# Mutations in a helical minibinder against a Candida glabrata protein

Target, a protein or protein domain encoded on chromosome K of Candida glabrata strain CBS138: MEGRVQYEGTNVEIDLSNFSQCSEYIKNQILPTMLGEPNTEFNYITTKVSKNDKIKDKVSSLEKNVKDNNFVIIASYGDHIQKMVTIVEILKKNFAKDTKLHQWNRLHSFEHIKPEKNELLEVRTKVPIMVTALSLADEKEAPQKLTMASNQFYRQS

Starting binder, 87 residues: FEKAVKKLKKRINSFHPPSPTVAYFLSIVKGMVDDLEEYLDYKLKKIGKEKDKEEKEKEEEKEIEEMEKVLEKLLKRMIQVFKVMLQ

The predicted pose of the binder on its target:
Amino acid sequence: MEGRVQYEGTNVEIDLSNFSQCSEYIKNQILPTMLGEPNTEFNYITTKVSKNDKIKDKVSSLEKNVKDNNFVIIASYGDHIQKMVTIVEILKKNFAKDTKLHQWNRLHSFEHIKPEKNELLEVRTKVPIMVTALSLADEKEAPQKLTMASNQFYRQS
Amino acid sequence: FEKAVKKLKKRINSFHPPSPTVAYFLSIVKGMVDDLEEYLDYKLKKIGKEKDKEEKEKEEEKEIEEMEKVLEKLLKRMIQVFKVMLQ
Repeated sequence: MEGRVQYEGTNVEIDLSNFSQCSEYIKNQILPTMLGEPNTEFNYITTKVSKNDKIKDKVSSLEKNVKDNNFVIIASYGDHIQKMVTIVEILKKNFAKDTKLHQWNRLHSFEHIKPEKNELLEVRTKVPIMVTALSLADEKEAPQKLTMASNQFYRQS
Repeated sequence: FEKAVKKLKKRINSFHPPSPTVAYFLSIVKGMVDDLEEYLDYKLKKIGKEKDKEEKEKEEEKEIEEMEKVLEKLLKRMIQVFKVMLQ
């Protein structure tokens, strides 16, 4: 993939077209800065959504994950986000009949920097990163990482 | 739902986007609509095997109505994502 990628102003050695590589970077380098390490601040598992995931299969696996774990963190970037948003909304529909599924989101971005056709200029494009936390746990038990204003997570009904 | 989706797709396909950013946004919307159509088709096929005709029709209408609400929520959420792209 042409150009270079930055996260928070620092160059990152990832290829945005490589879903597995980017997802591992998000999981290992970005999520801990937002949420703390797993099993330190609060217990969570992580999962990812690709634009190529089948909705019915991913909804089913997420339903199990949410029932089996206190918090499930979903992350996607760029072109993968639309599938993630779609899957989460369908999942919430399935739970609305029986149980309230709580949701928090945070949006961030990579910057993709590539040369313009004239080679003297660079074009900087923001590539969104979306992080969603899901839980069946009581809203009063939400960890501070999700509720503190400085952490920029917001509730979604 | 099918009528609304067909209208939306025709409008997207006939519209000449004024910028690459708008073109990208429209491609995202079309993808979401395609995904919801696929999922709705799956749910409707699942309904038909075990119910009488009247109960089947009521459940189908409910699924269609729920998918319309999901689509509306998706459009709102994707606007938030696009605000990040525009910053």

The binder meets the target through its second and third helices. Much of the site is helical, with nonpolar target residues Ile55, Ile81, Val85 and Ile90 among the charged Lys56, Lys83, Glu89 and Lys93. The binder's C-terminal end reaches target strand residues Leu107, Lys126 and Pro128.

All structures and effects on binding described here are computed, and none is measured. Each variant is compared with the parent sequence, meaning the best design up to that point. Mutations always refer to the binder.

## Met32→Thr + Asp35→Val + Glu66→Tyr

In predicted binding, Met32→Thr + Asp35→Val + Glu66→Tyr leaves a large advantage to the parent sequence. In the parent, Met32 rests against target Gln82, Asp35 against Ile55 and Lys83, and Glu66 forms a salt bridge with Lys93. The variant has no reliable placement on the target, so its contacts cannot be read. Removing acids near target lysines and adding β-branched residues to helix 2 could both contribute.

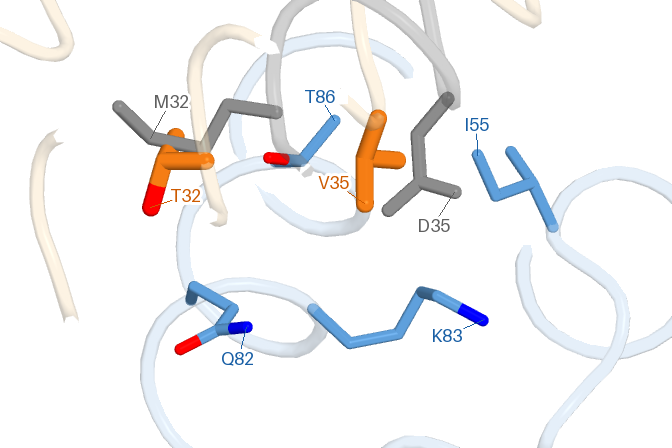
Asp35→Val and Met32→Thr with target Ile55, Gln82, Lys83 and Thr86, showing old side chains in gray, new ones in orange and target residues in blue. Throughout, dashed lines are the polar contacts of just the one model drawn; the text counts only contacts that most of the models share.

## Lys3→Phe + Met32→Leu + Lys73→Asn

Following Lys3→Phe + Met32→Leu + Lys73→Asn, modelled binding is essentially unaltered, and the parent is kept. Position 3, in helix 1, makes no lasting contact with the target as either residue. Leu32 takes over the contact with target Gln82, Asn73 remains against Glu89, and binder Val70 also reaches Glu89. The preserved contacts suggest some tolerance at positions 32 and 73.

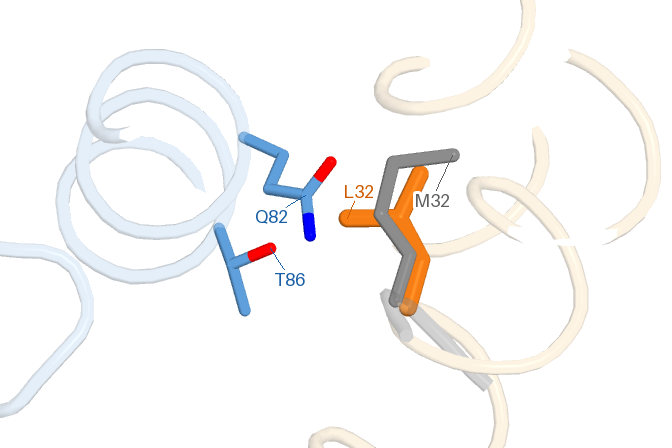
Met32→Leu with target Gln82 and Thr86.

## Glu63→Lys

With Glu63→Lys, the binder's predicted affinity falls. Glu63, in helix 3, forms a salt bridge with target Lys93, whereas Lys63 finds no stable partner. The likely cause is the charge reversal, which removes an attraction and puts a positive group near a positive part of the target. The parent keeps Glu63.

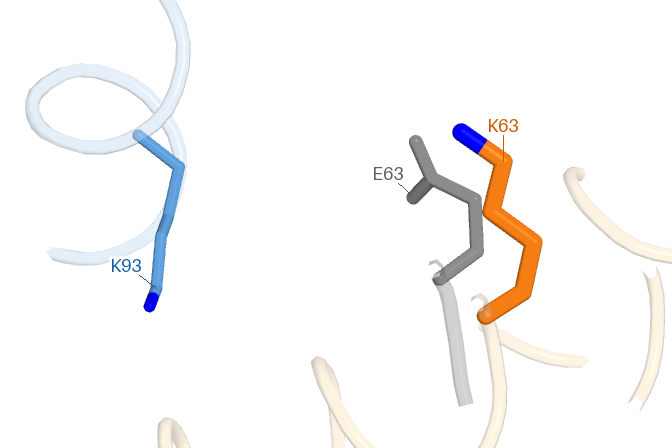
Glu63→Lys with target Lys93.

## Tyr24→Asn + Lys73→His + Val81→Trp

The calculations indicate that Tyr24→Asn + Lys73→His + Val81→Trp disfavors complex formation, and the variant is dropped. Asn24 loses the hydrogen bond and packing that Tyr24 makes with target Asp79, while His73 stays against Glu89. Val81 fits against target Ile81 and Pro128, but the much larger Trp81 only grazes Ile81 and Leu107.

Binder Arg77 and Met78 also leave target Val85, and Met78 leaves Gln82, although Tyr39 gains a hydrogen bond to Asn94. Either the lost tyrosine or the added bulk could account for the result.

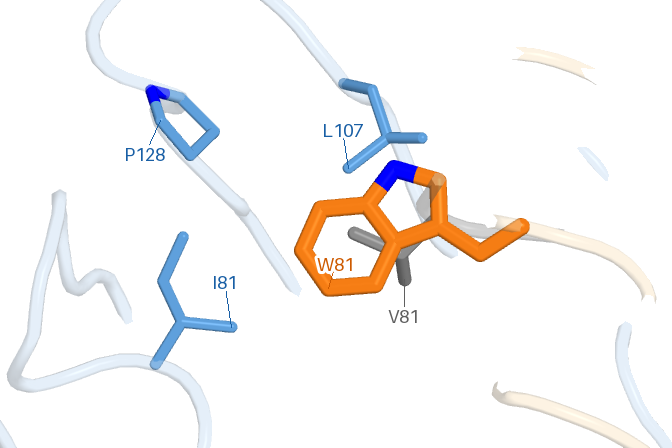
Val81→Trp with target Ile81, Leu107 and Pro128, the old binder superimposed on the new pose.

## Leu74→Pro

Leu74→Pro puts the variant far behind the parent in computed binding. Leu74 sits in the middle of the helix 3 interface, against target Val85, Thr86 and Glu89. With proline, no dependable bound arrangement emerges. Proline cannot donate a backbone hydrogen bond, so it probably distorts the helix as well as removing leucine's packing.

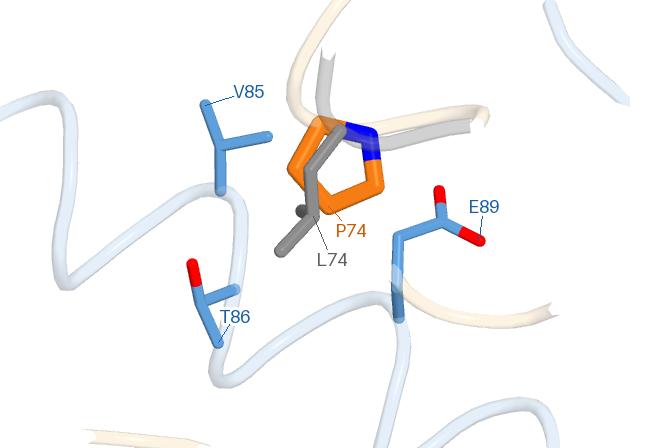
Leu74→Pro with target Val85, Thr86 and Glu89.

## Val81→Met

After Val81→Met, predicted binding is about the same, and Val81 is retained. Met81 does not maintain the contacts with target Ile81 and Pro128, and binder Arg77 and Met78 again lose their packing around Val85. In helix 2, Tyr39 gains contact with target Val59 and a hydrogen bond to Asn94. These gains may offset the losses, and the Val81 contacts appear not to be indispensable.

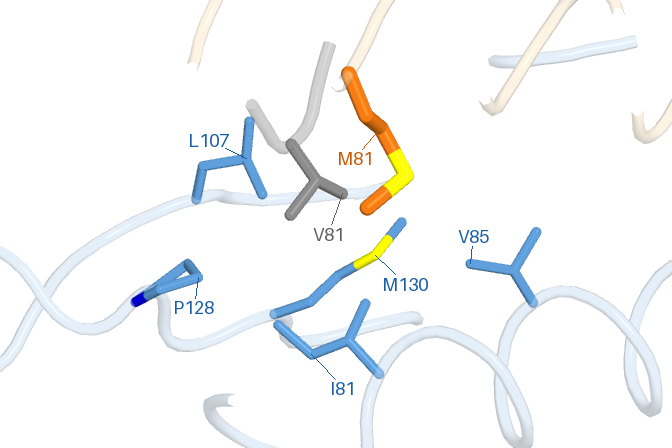
Val81→Met with target Ile81, Val85, Leu107, Pro128 and Met130.

## Lys43→Glu

Lys43→Glu raises the predicted affinity, and this variant becomes the parent sequence. Neither residue at this helix 2 position is in regular contact with the target. Elsewhere, binder Lys73 moves near the like-charged target Lys92, and Met78 loses contact with Val85. These contacts do not explain the gain. One possibility is that a more negative binder suits the lysine-rich site at longer range.

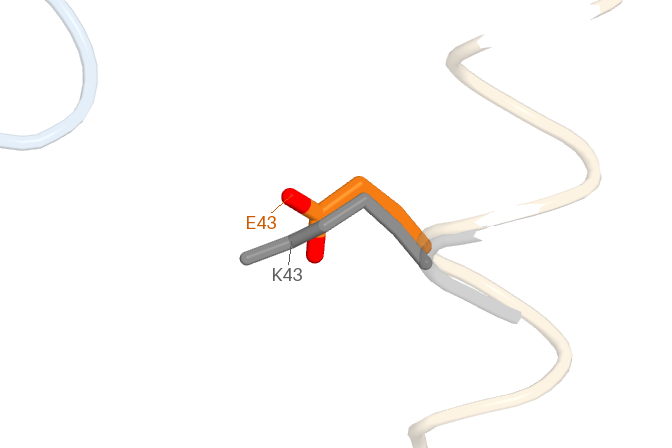
Lys43→Glu, with no target residue near enough to be drawn.

## Met78→Phe

In the models, Met78→Phe disfavors complex formation, so Met78 stays. The flexible methionine in helix 3 lies against target Gln82, which the phenylalanine only brushes. The variant also loses the salt bridge from binder Asp35 to target Lys83 and the hydrogen bond from binder Gln80 to Tyr154. New contacts from Tyr39 to target Asn94 and from Val70 to Glu89 do not appear to compensate. A rigid ring probably fits this space less well.

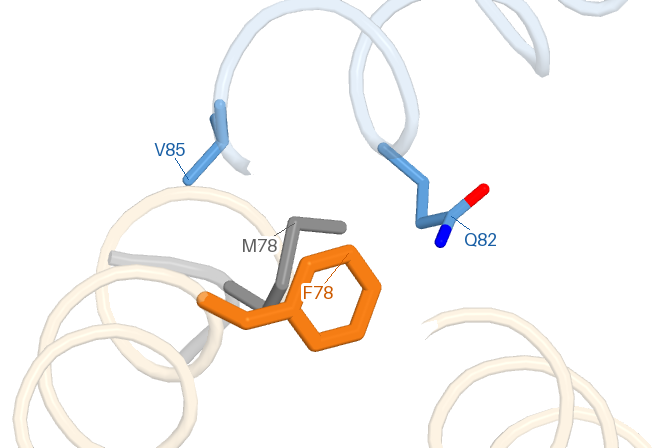
Met78→Phe with target Gln82 and Val85.

## Asp35→Glu + Leu36→Ile + Val84→Ala

For Asp35→Glu + Leu36→Ile + Val84→Ala, predicted binding strongly favors the parent. Helix 2 keeps its main contacts: Glu35 still meets target Ile55 and pairs with Lys83, and Ile36 settles against Thr86, which Leu36 only skims.

Near the end of helix 3, Ala84 gives up valine's packing against target Leu107 and Pro128, touching Leu107 and Lys126 only lightly. Binder Gln87 trades packing against Lys126 for a backbone hydrogen bond. The smaller side chain at position 84 is a plausible cause, but it is not tested alone.

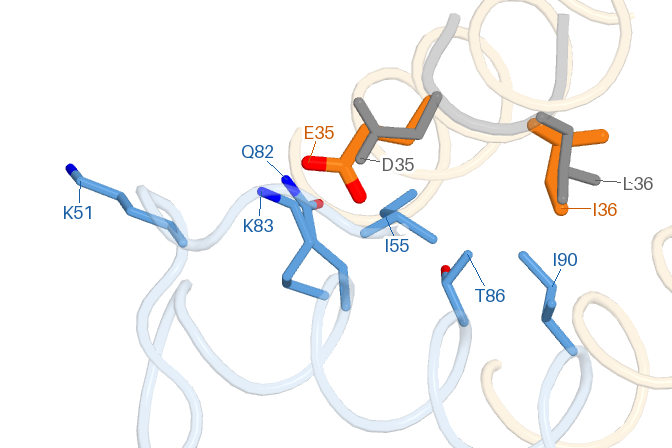
Asp35→Glu and Leu36→Ile with target residues including Ile55, Lys83, Thr86 and Ile90.

## Leu74→Tyr

Following Leu74→Tyr, modelled binding is greatly reduced, and the variant is discarded. Tyr74 keeps contact with target Val85 but exchanges Thr86 and Glu89 for Gln82. Binder Val70 reaches Glu89, while Gln80 loses its hydrogen bond to target Tyr154. The aromatic ring is probably too large for the space that leucine occupies between the helices.

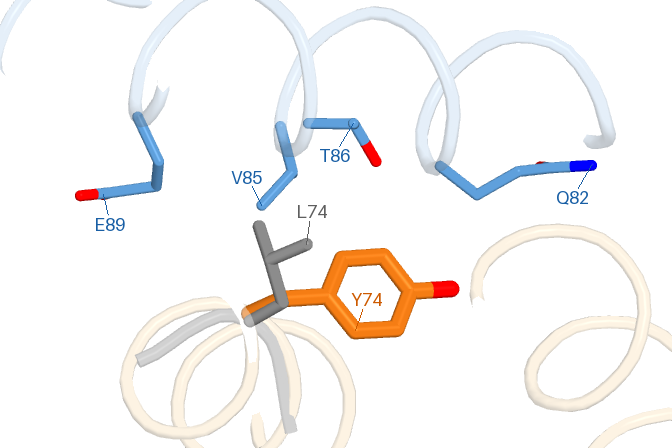
Leu74→Tyr with target Gln82, Val85, Thr86 and Glu89.

## Arg77→Gln

With Arg77→Gln, the expected affinity rises, and the mutation is carried forward. Both residues at this helix 3 position lie against target Val85 and Gln156, but the hydrogen bond moves from Gln156 to Glu89. Binder Met78 regains contact with Val85, while Gln80 loses its bond to Tyr154. The shorter, neutral amide may let the helix sit more closely on Val85 while still offering Glu89 a hydrogen bond donor.

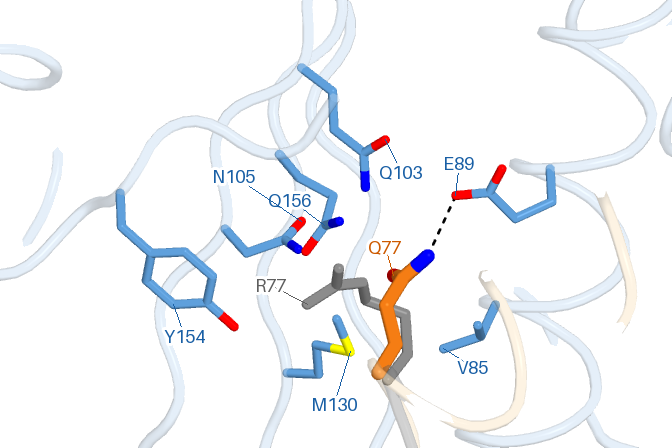
Arg77→Gln with target residues including Val85, Glu89, Tyr154 and Gln156.

## Tyr42→Phe + Gln77→Lys + Val81→Ala

The calculations indicate that Tyr42→Phe + Gln77→Lys + Val81→Ala strongly disfavors complex formation, leaving the parent in place. Phe42 preserves the contact with target Lys56. Lys77 forms a salt bridge with Glu89, but it approaches the like-charged Lys92 and no longer lies against Val85 and Gln156. Ala81 loses target Ile81 and Pro128.

Binder Met78 and Val84 lose nonpolar contacts too, although Asp35 and Tyr39 gain contacts in helix 2. The pattern suggests a loosened helix 3 that the new salt bridge cannot rescue, with no single mutation clearly responsible.

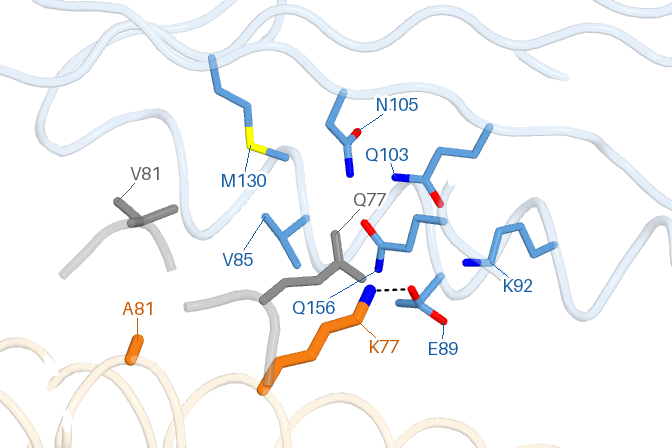
Gln77→Lys and Val81→Ala with target residues including Val85, Glu89, Lys92 and Gln156.

## Asp35→Pro + Leu74→Phe + Val84→Ile

Asp35→Pro + Leu74→Phe + Val84→Ile leaves the parent far ahead in predicted binding. The replaced residues contact target Ile55 and Lys83, the Val85 region, and Leu107 and Pro128, respectively. The variant's position on the target is too uncertain to assign new contacts. Proline may disrupt helix 2, and Phe74 resembles the unfavorable Tyr74, so the result says little about Ile84.

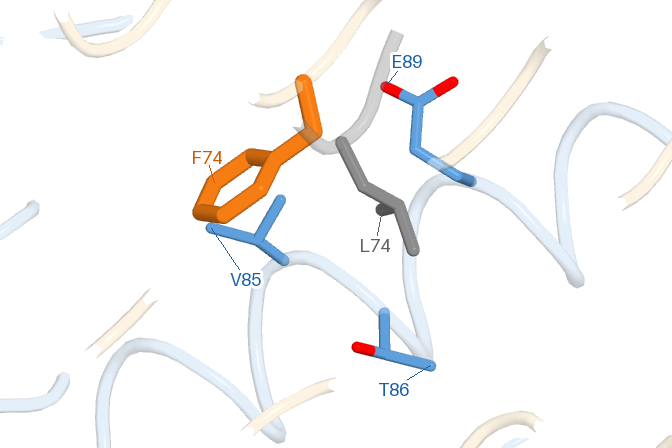
Leu74→Phe with target Val85, Thr86 and Glu89.

## Gly31→Asp + Leu74→Val + Val84→Phe

After Gly31→Asp + Leu74→Val + Val84→Phe, computed binding is enhanced, and all three mutations enter the parent sequence. Asp31, like the glycine before it, has only marginal contact with target Gln82. Val74 keeps Val85 and Glu89 but releases Thr86, which binder Leu36 now contacts. Asp35 gains packing against target Lys83, and Val70 against Glu89.

Phe84 retains target Leu107, leaves Pro128 and extends over His108, Ser109 and Lys126. It also makes a backbone hydrogen bond with Lys126, which binder Gln87 no longer lies against. This broader coverage of the strands is a plausible source of the gain, although no variant separates the three mutations.

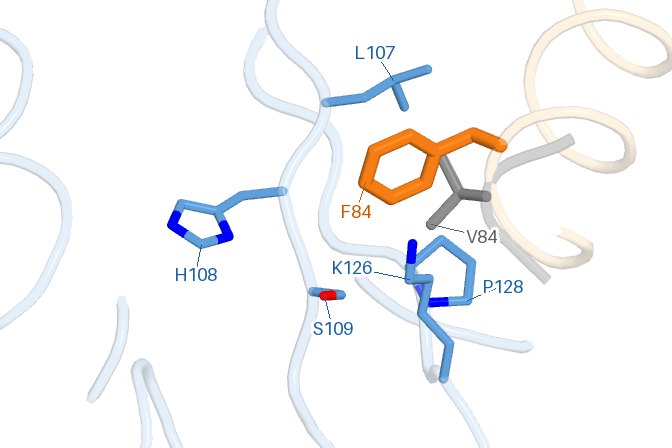
Val84→Phe with target Leu107, His108, Ser109, Lys126 and Pro128.

## Leu75→Ala

With Leu75→Ala, predicted affinity holds about steady, and the parent is unchanged. Position 75 adjoins Val74 in helix 3, but neither side chain engages the target consistently. Binder Val70 loses its contact with target Glu89 at no evident cost. Alanine suits a helix, and the leucine appears to add little to the modelled interface.

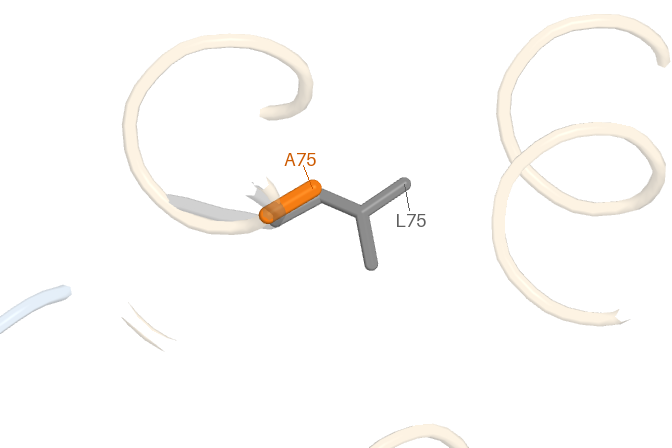
Leu75→Ala, with no target residue within drawing range.

## Met32→Leu

In the calculations, Met32→Leu is roughly neutral toward complex formation, so Met32 remains. Leu32 keeps the contact with target Gln82 and adds Thr86, and binder Lys62 no longer lies near target Lys97. Neither change brings a clear benefit. As the earlier Leu32 variant suggests, either of these similarly sized nonpolar residues seems to serve here.

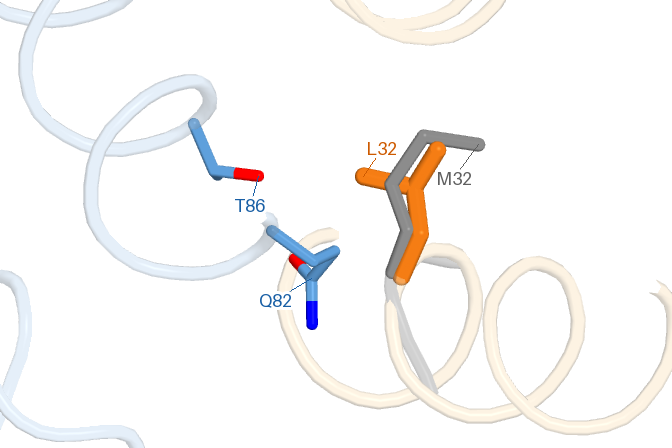
Met32→Leu with target Gln82 and Thr86.

## Final design

The best design carries Gly31→Asp + Lys43→Glu + Leu74→Val + Arg77→Gln + Val84→Phe. Its predicted binding is far better than that of the starting binder, and its interface is modelled with confidence.

Final sequence: FEKAVKKLKKRINSFHPPSPTVAYFLSIVKDMVDDLEEYLDYELKKIGKEKDKEEKEKEEEKEIEEMEKVLEKVLKQMIQVFKFMLQ

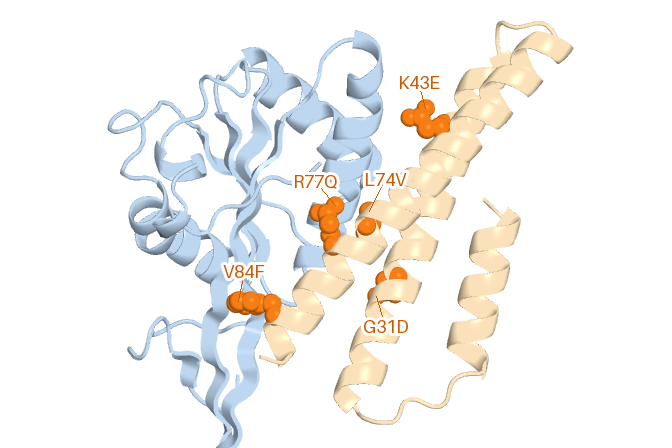
The final complex, with the target in pale blue, the binder in pale orange and the side chains that differ from the start as orange spheres.

## What the predictions favor

The predictions favor two intact helices on the site. In binder helix 3, position 74 suits an aliphatic residue, leucine or valine, against target Val85 and Glu89. Position 77 does best with neutral glutamine bonded to Glu89, and position 78 prefers methionine to phenylalanine. Valine or methionine serves at position 81. Phe84 covers the target strands in the best design, though its benefit is seen only in combination.

In helix 2, the best design keeps Tyr24 at target Asp79, Asp35 at Ile55 and Lys83, and Tyr39 across Ile55, Lys56 and Ile90, although none is tested alone. Position 32 accepts methionine or leucine. Glutamate is preferred to lysine both at position 63, facing target Lys93, and at position 43, outside the direct interface.

The changes to avoid are proline in the interface helices, aromatic rings at positions 74 and 78, and positive charge facing target Lys93. Alanine at positions 81 and 84 and tryptophan at position 81 also warrant caution, since they occur only in combinations predicted to bind less well.